Student: The target is a bacterial Rrf2 family transcriptional regulator.

Target sequence: MRLTYKGDYALKILLDLALKYKPGATQQELVQIKDISKRQDIPFKYLGQIILTLKGAGYIYSKRGHDGGIFLAKHPGKITLGEIVRLTDGPTSPITCVSNTGPSKCDYSKKCPFKGVWEKVRDSVNEIVDNVTIEDMAIKCKANTKNILDYSI

Starting binder: SQEELLAFYNALADEAERLARSGASREEFARFLDAAKEGRPGDLNDLIDFLYDFYEYIQEELAQ

Structure prediction before any mutation:
Amino acid sequence: MRLTYKGDYALKILLDLALKYKPGATQQELVQIKDISKRQDIPFKYLGQIILTLKGAGYIYSKRGHDGGIFLAKHPGKITLGEIVRLTDGPTSPITCVSNTGPSKCDYSKKCPFKGVWEKVRDSVNEIVDNVTIEDMAIKCKANTKNILDYSI
Amino acid sequence: SQEELLAFYNALADEAERLARSGASREEFARFLDAAKEGRPGDLNDLIDFLYDFYEYIQEELAQ
């Protein structure tokens, strides 16, 4: 598994939107891209391409105009870390065992003595990242802020 | 395709950044983006609309 700036920034964008998400509301708060850039310390130029990727995959909506912005298209509790990393950075497995290039890779993969080890690594990673949601991270983020405030008082 | 849309957007964002850093006026910057929106799909136009804020973002960065 490899996490690039694309995956890191995508998760931070979704977290930022999740902190403003109101379940059951008929209209969500629009969040301006420039504000996400400042709050999350993400270069403004990279936000546009990541937003295009997230919008194309159905995770966010955008609204045009002077007062435009973005908001979550789905409940943050239905968005796993693993699905976002796979969207932005590719497979969460330690090695790519599947190829569309031919059956010879398929034949060796079926007989490879190491395959079972890599499958266990893949399954262990997926067990973590596919059972953690953006909502879970938003809850933890709010709890961390409260703990800091309680300590400071 | 998604790859073509991303390549177009990245080139546009790079040129927009260059324009804003080179001393172009707000009006010149807006005209560049207005021209880029012509004939494009509505979803891409929404993302181009966000680049209008890029001018102020760059000016704030340069002021620091």

How does this binder sit?

Tutor: Every structure and binding outcome here is computed, not measured. The binder's first helix lies along target Lys45, Gly48, Gln49 and Leu52. Its third helix sets aromatic rings against target Ile33 and Phe44, and acidic side chains against Lys38, Lys55 and Arg64. Each design is compared with the incumbent, the best so far.

Student: Take Y9F+D53R. Binder Tyr9 rests on target Gly48 and Gln49, and binder Asp53 on target Phe44.

Tutor: The calculation strongly favors it, making it the incumbent. Phe9 also reaches target Leu52, while Arg53 contacts target Gly65 and His66, hydrogen-bonding to the glycine's backbone. A less polar ring and a longer reach to the loop could both help.

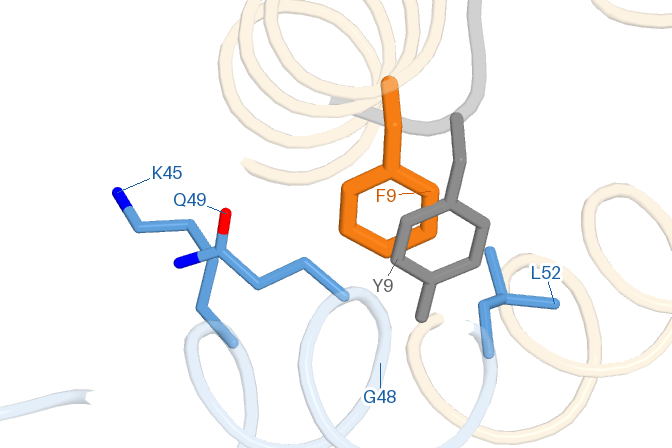
Y9F beside target Lys45, Gly48, Gln49 and Leu52, with the old side chain gray, the new one orange and target residues blue. Here and below, any dashes link polar atoms that lie close in one sampled model; the discussion ignores those that don't recur across predictions.

Student: What about N10D+L44Y? Binder Asn10 hydrogen-bonds to target Gln49; binder Leu44, in a loop, has no lasting target contact.

Tutor: The pair is predicted to be neutral, so the incumbent stays. Asp10 keeps the hydrogen bond and Tyr44 stays clear of the target, which probably explains the similarity.

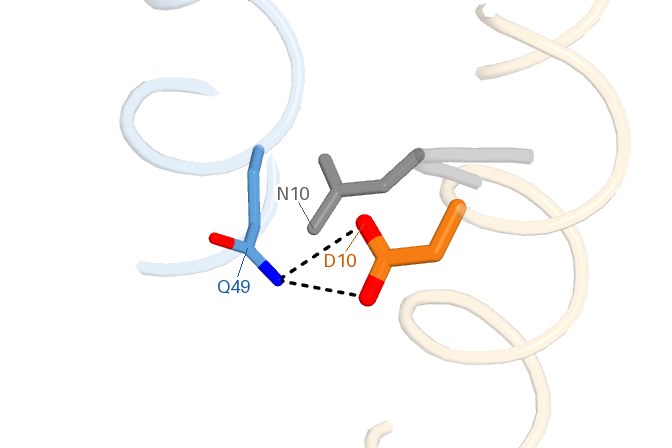
N10D beside target Gln49.

Student: And L47D+F50Y? Binder Leu47 grazes target Leu52, while binder Phe50 nestles among target Ile33, Phe44, Leu47 and Gly48.

Tutor: This is strongly disfavored, and no reliable binding arrangement emerges. Putting a charge and a hydroxyl against a largely nonpolar surface may be costly, since both prefer water.

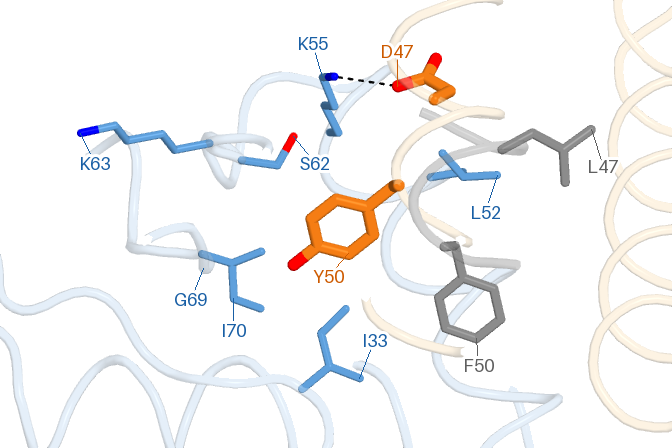
L47D+F50Y with target residues including Ile33, Leu52, Lys55 and Ser62.

Student: How does F50Y+F54L fare? Alongside Phe50, binder Phe54 touches target Phe44 and Lys45.

Tutor: It is predicted to be deleterious. Tyr50 hydrogen-bonds to the backbone of target Phe44, Lys45 and Gly48 but leaves Ile33, and Leu54 retains only Phe44. The new bonds apparently do not repay the lost nonpolar contact.

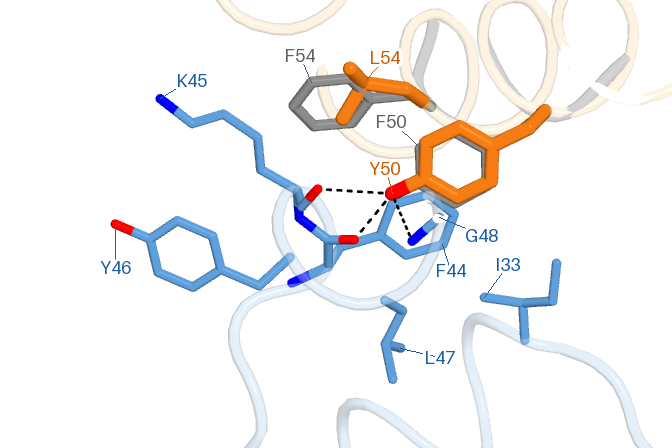
F50Y+F54L near target Ile33, Phe44, Lys45 and Gly48.

Student: Consider L6R+E17D. Binder Leu6 leans on target Gln49, and binder Glu17 forms a salt bridge with target Lys45.

Tutor: The calculation heavily disfavors it and cannot place the binder with confidence. Arginine may be too polar and long for the leucine's spot, or aspartate too short to reach the lysine.

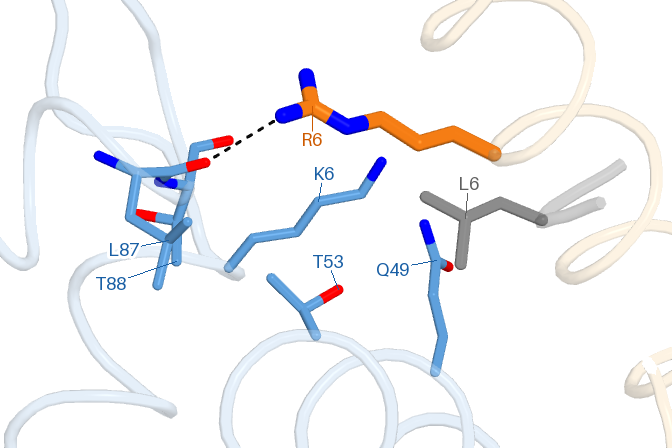
L6R near target Lys6, Gln49 and Thr53.

Student: In D46N+R53Q, binder Asp46 starts out touching target Leu52 and forming salt bridges with Lys55 and Arg64. Binder Arg53 holds the target loop at Gly65 and His66.

Tutor: The predicted effect is strongly deleterious. Asn46 only brushes target Lys55, Ser62 and Arg64, and Gln53 leaves the loop to skim Ile33 and Phe44. An uncharged amide cannot form salt bridges, a likely cost, though both mutations remove contacts.

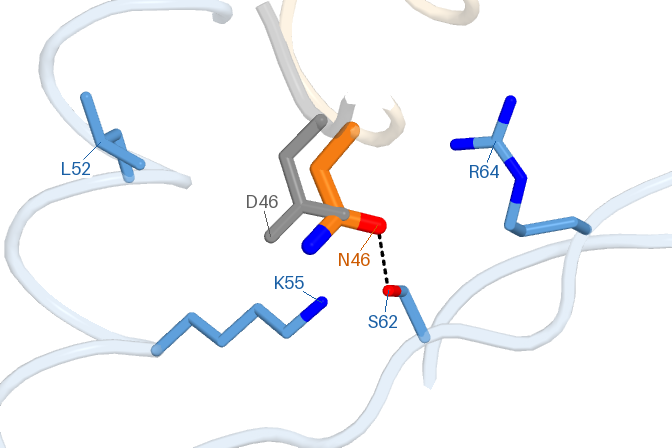
D46N with target Leu52, Lys55, Ser62 and Arg64.

Student: What of E17D+D49E? Binder Glu17 pairs with target Lys45; binder Asp49 lies against target Arg64 and hydrogen-bonds to the backbone of Gly65.

Tutor: Although both charges survive, it is strongly disfavored, with no dependable model of the complex. Length may matter, since one acid loses a carbon and the other gains one.

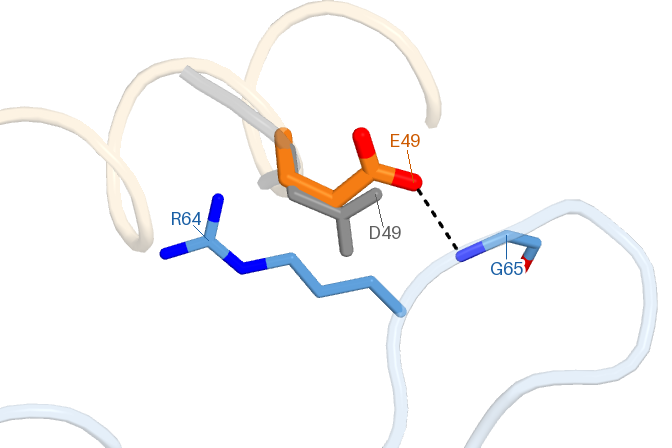
D49E beside target Arg64 and Gly65.

Student: Now A7R+A13W. Binder Ala7 makes no consistent target contact, and binder Ala13 touches target Lys45.

Tutor: This is predicted to be beneficial and becomes the incumbent. Trp13 covers target Phe44 and Lys45, while Arg7 stays out of contact. Binder Leu5 and Leu6 now meet target Leu52, and binder Gln2 hydrogen-bonds to its backbone. Binder Asp14 and Glu17 lose their salt bridges to Lys45, and Arg53 leaves His66. The added nonpolar contact plausibly outweighs those losses, though tryptophan's share is not isolated.

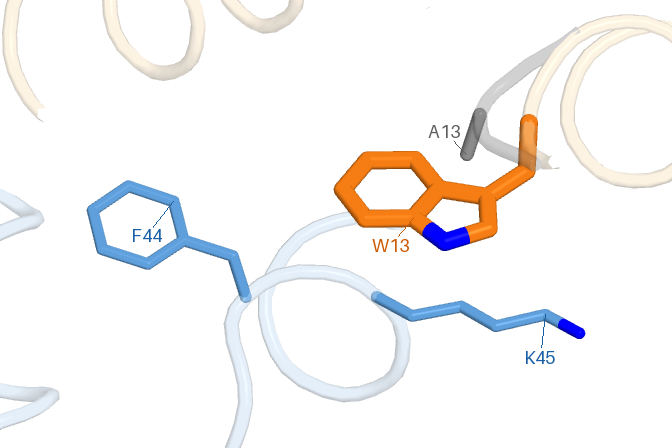
A13W beside target Phe44 and Lys45.

Student: How about L47N+Q59F? Binder Leu47 lightly contacts target Leu52, and binder Gln59 has no regular partner on the target.

Tutor: It is heavily disfavored, and the binder's placement becomes uncertain. Such sparse contacts do not explain that. Leu47 might support the binder's own fold, which a polar replacement could disturb.

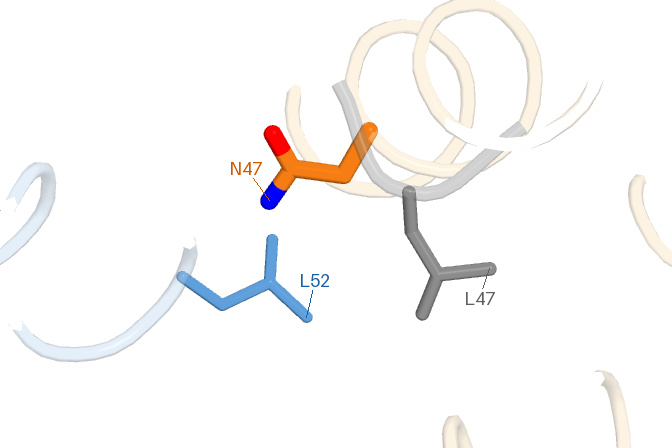
L47N overlaid on the incumbent's pose, beside target Leu52.

Student: Then F9L+E60K? Binder Phe9 spans target Lys45, Gly48, Gln49 and Leu52; binder Glu60 forms a salt bridge with target Lys34.

Tutor: The calculation finds it strongly deleterious and gives no trustworthy arrangement. Leucine may cover the helix less well than a flat ring, and Lys60 would face a like charge.

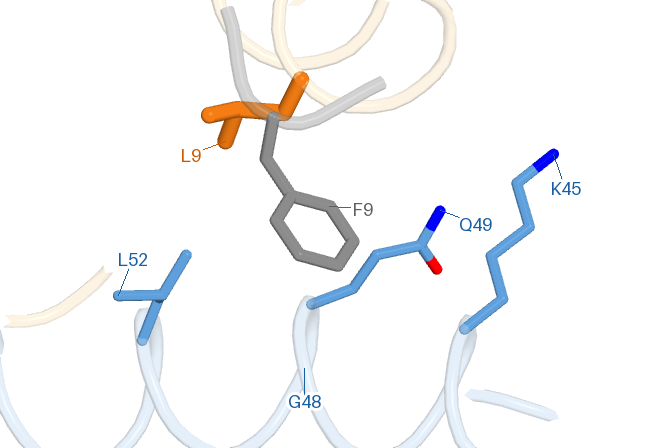
F9L overlaid on the incumbent's pose, with target Lys45, Gly48, Gln49 and Leu52.

Student: Take L6W+F54Y. Binder Leu6 now touches target Gln49 and Leu52, and binder Phe54 touches target Phe44.

Tutor: That combination is strongly disfavored. Trp6 hydrogen-bonds to target Tyr5 and contacts Lys6 and Gln49, while Tyr54 stays on Phe44. Binder Gln2 and Leu5 lose target Leu52, and binder Phe9 loses Gly48, suggesting that the bulky ring displaces the first helix.

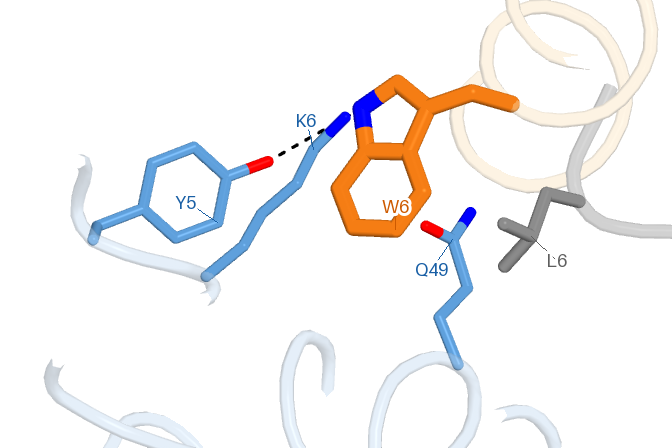
L6W with target Tyr5, Lys6 and Gln49, the old binder overlaid on the new pose.

Student: What happens with L47Y+D49L? Binder Leu47 grazes target Leu52, and binder Asp49 engages target Arg64 and Gly65.

Tutor: It is predicted to be highly deleterious. Tyr47 contacts target Gly48, and Leu49 keeps Arg64 but cannot make the side-chain hydrogen bond to Gly65. Binder Gln2, Leu5 and Leu6 also shed contacts, so both helices may sit less well.

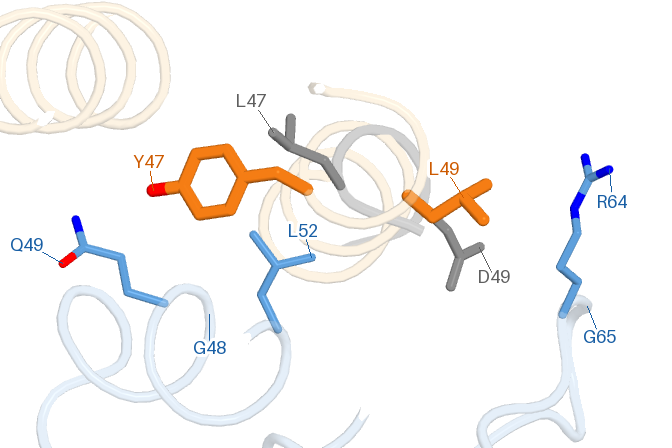
L47Y+D49L with target Gly48, Gln49, Leu52, Arg64 and Gly65.

Student: And L6H+F54Y? Again, binder Leu6 rests on target Gln49 and Leu52, and binder Phe54 on target Phe44.

Tutor: The calculation strongly disfavors this, leaving the complex poorly defined. Both mutations add polarity where nonpolar side chains sat. Because F54Y also accompanies L6W, it could contribute to both results.

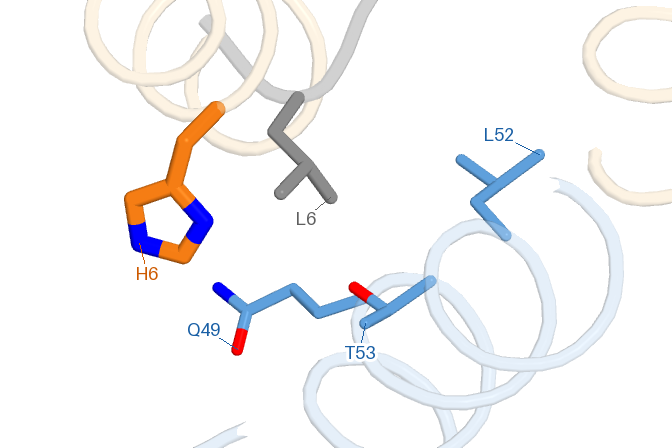
L6H overlaid on the incumbent's pose, near target Gln49, Leu52 and Thr53.

Student: Consider F50G+F54I. Both binder rings contact target Phe44, and Phe50 also meets target Ile33, Leu47 and Gly48.

Tutor: A large deleterious effect is predicted, without a credible binding arrangement. Glycine probably empties the nonpolar patch and loosens the helix, while branched isoleucine is an imperfect substitute for a ring.

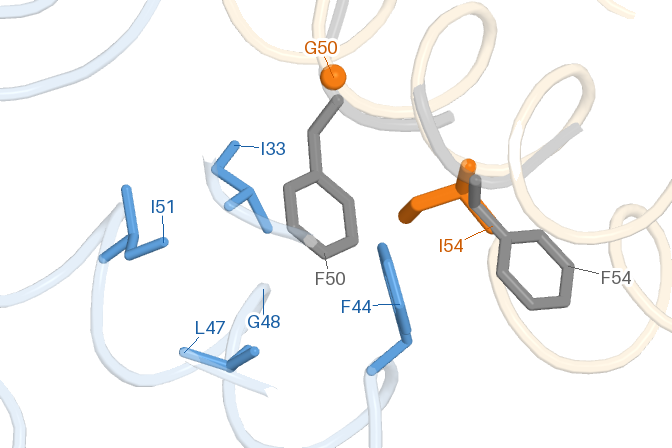
F50G+F54I overlaid on the incumbent's pose, with target Ile33, Phe44, Leu47, Gly48 and Ile51.

Student: What about Q2R+N45P? Binder Gln2 hydrogen-bonds to the backbone of target Leu52, and binder Asn45 lies against target Arg64.

Tutor: It is heavily disfavored, and the binder finds no convincing position. Arginine might disrupt the hydrogen bond, or proline might reshape the start of the third helix.

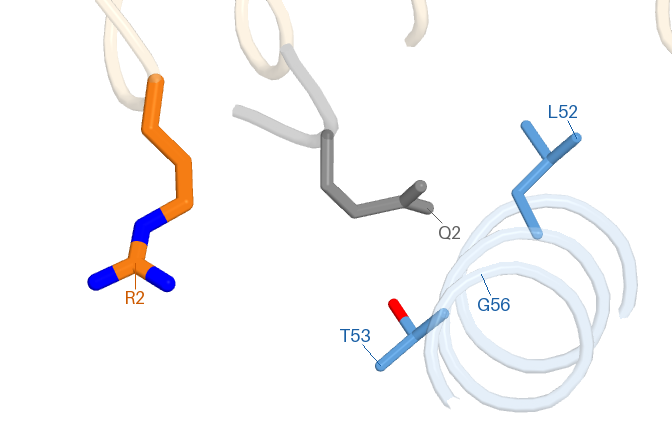
Q2R overlaid on the incumbent's pose, near target Leu52, Thr53 and Gly56.

Student: How does L6A+D49E do? Binder Leu6 contacts target Gln49 and Leu52; binder Asp49 contacts target Arg64 and Gly65.

Tutor: The pair is predicted to be strongly deleterious, with the docking unresolved. Alanine gives up most of leucine's surface, and glutamate may overshoot the loop backbone. D49E is now in two disfavored designs, but never alone.

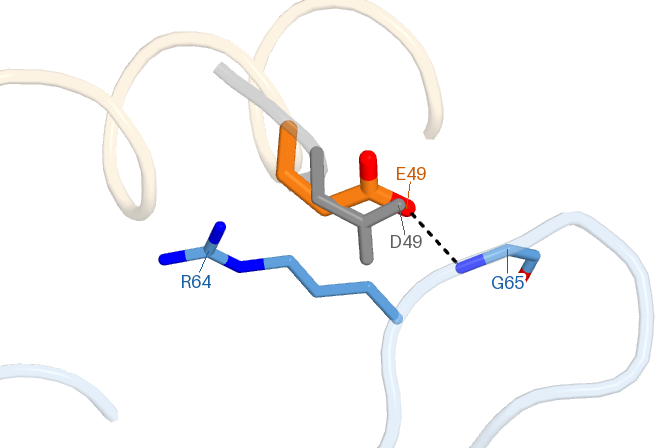
D49E with target Arg64 and Gly65.

Student: Take A30D+R53D. Binder Ala30 has no persistent target contact, and binder Arg53 touches target Gly65 and hydrogen-bonds to its backbone.

Tutor: The calculation treats this as neutral, and the incumbent stands. Asp30 makes no steady contact, and Asp53 moves to target Ile33. Binder Asp49 takes over from Asp46 in the salt bridge to target Arg64, and binder Phe50 gains target Ile51, perhaps compensating. Arg53 thus looks dispensable here, which hints that Y9F and D46N mattered more than their partner mutations at position 53.

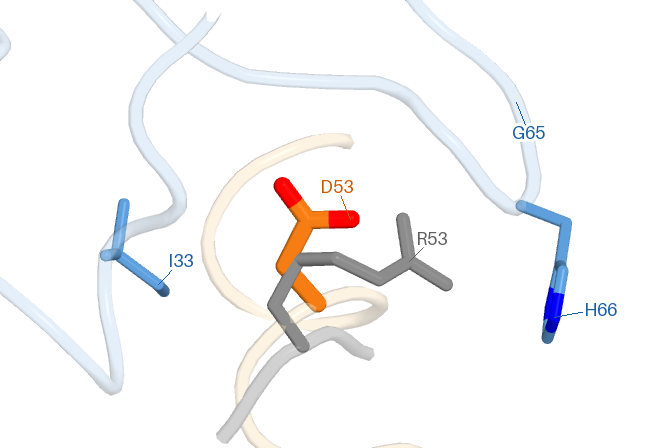
R53D near target Ile33, Gly65 and His66.

Student: And L6H+D49Q? Binder Leu6 sits on target Gln49 and Leu52, and binder Asp49 holds target Arg64 and Gly65.

Tutor: It is strongly disfavored, and no well-supported arrangement appears. Histidine is more polar than leucine, while glutamine is longer than aspartate and uncharged. Either could spoil the fit.

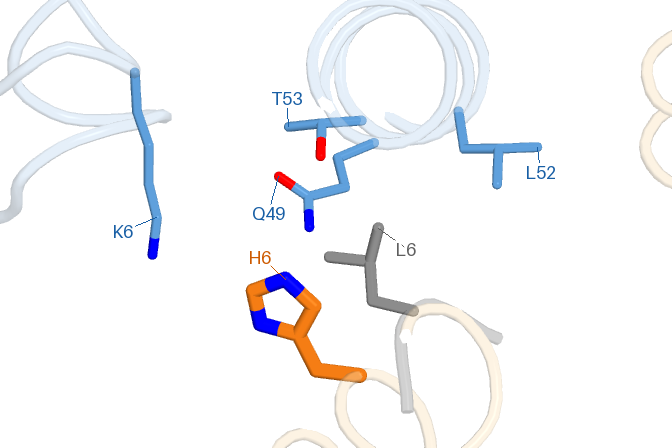
L6H overlaid on the incumbent's pose, with target Lys6, Gln49, Leu52 and Thr53.

Student: Which design is best overall?

Tutor: The one carrying A7R+Y9F+A13W+D53R. The calculation favors it greatly over the start and models its interface confidently.

Final binder: SQEELLRFFNALWDEAERLARSGASREEFARFLDAAKEGRPGDLNDLIDFLYRFYEYIQEELAQ

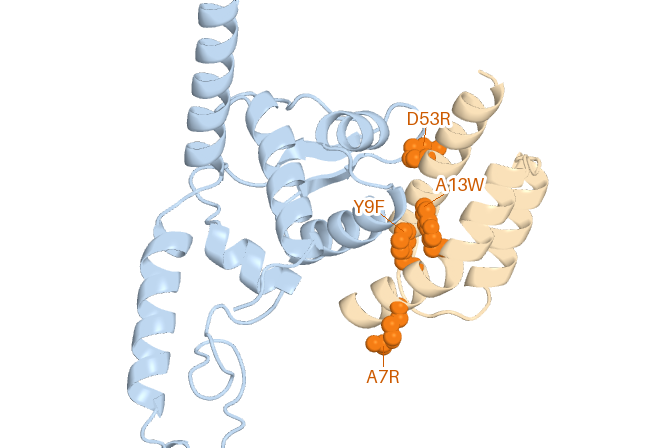
The final complex, with the target pale blue, the binder pale orange and side chains differing from the start as orange spheres.

Student: So what does this target want from a binder?

Tutor: The predictions favor nonpolar coverage of the target helix around Gly48 and Leu52, and of neighboring Phe44 and Ile33. On the binder's first helix, that means a medium-sized leucine at 6, phenylalanine at 9 and tryptophan at 13. On the third, it means phenylalanines at 50 and 54, with Leu47 retained.

Around that patch, they favor acids facing the target's basic residues: binder Asp46 toward Lys55 and Arg64, a short Asp49 at the Arg64 and Gly65 loop, and Glu60 toward Lys34. Binder position 10 tolerates asparagine or aspartate, and position 53 arginine or aspartate.

Since mutations come in pairs, these individual preferences are inferences. The predictions argue against adding polarity to the nonpolar patch, shrinking its aromatic rings, resizing Leu6, lengthening Asp49, or removing the negative charges at 46 and 60.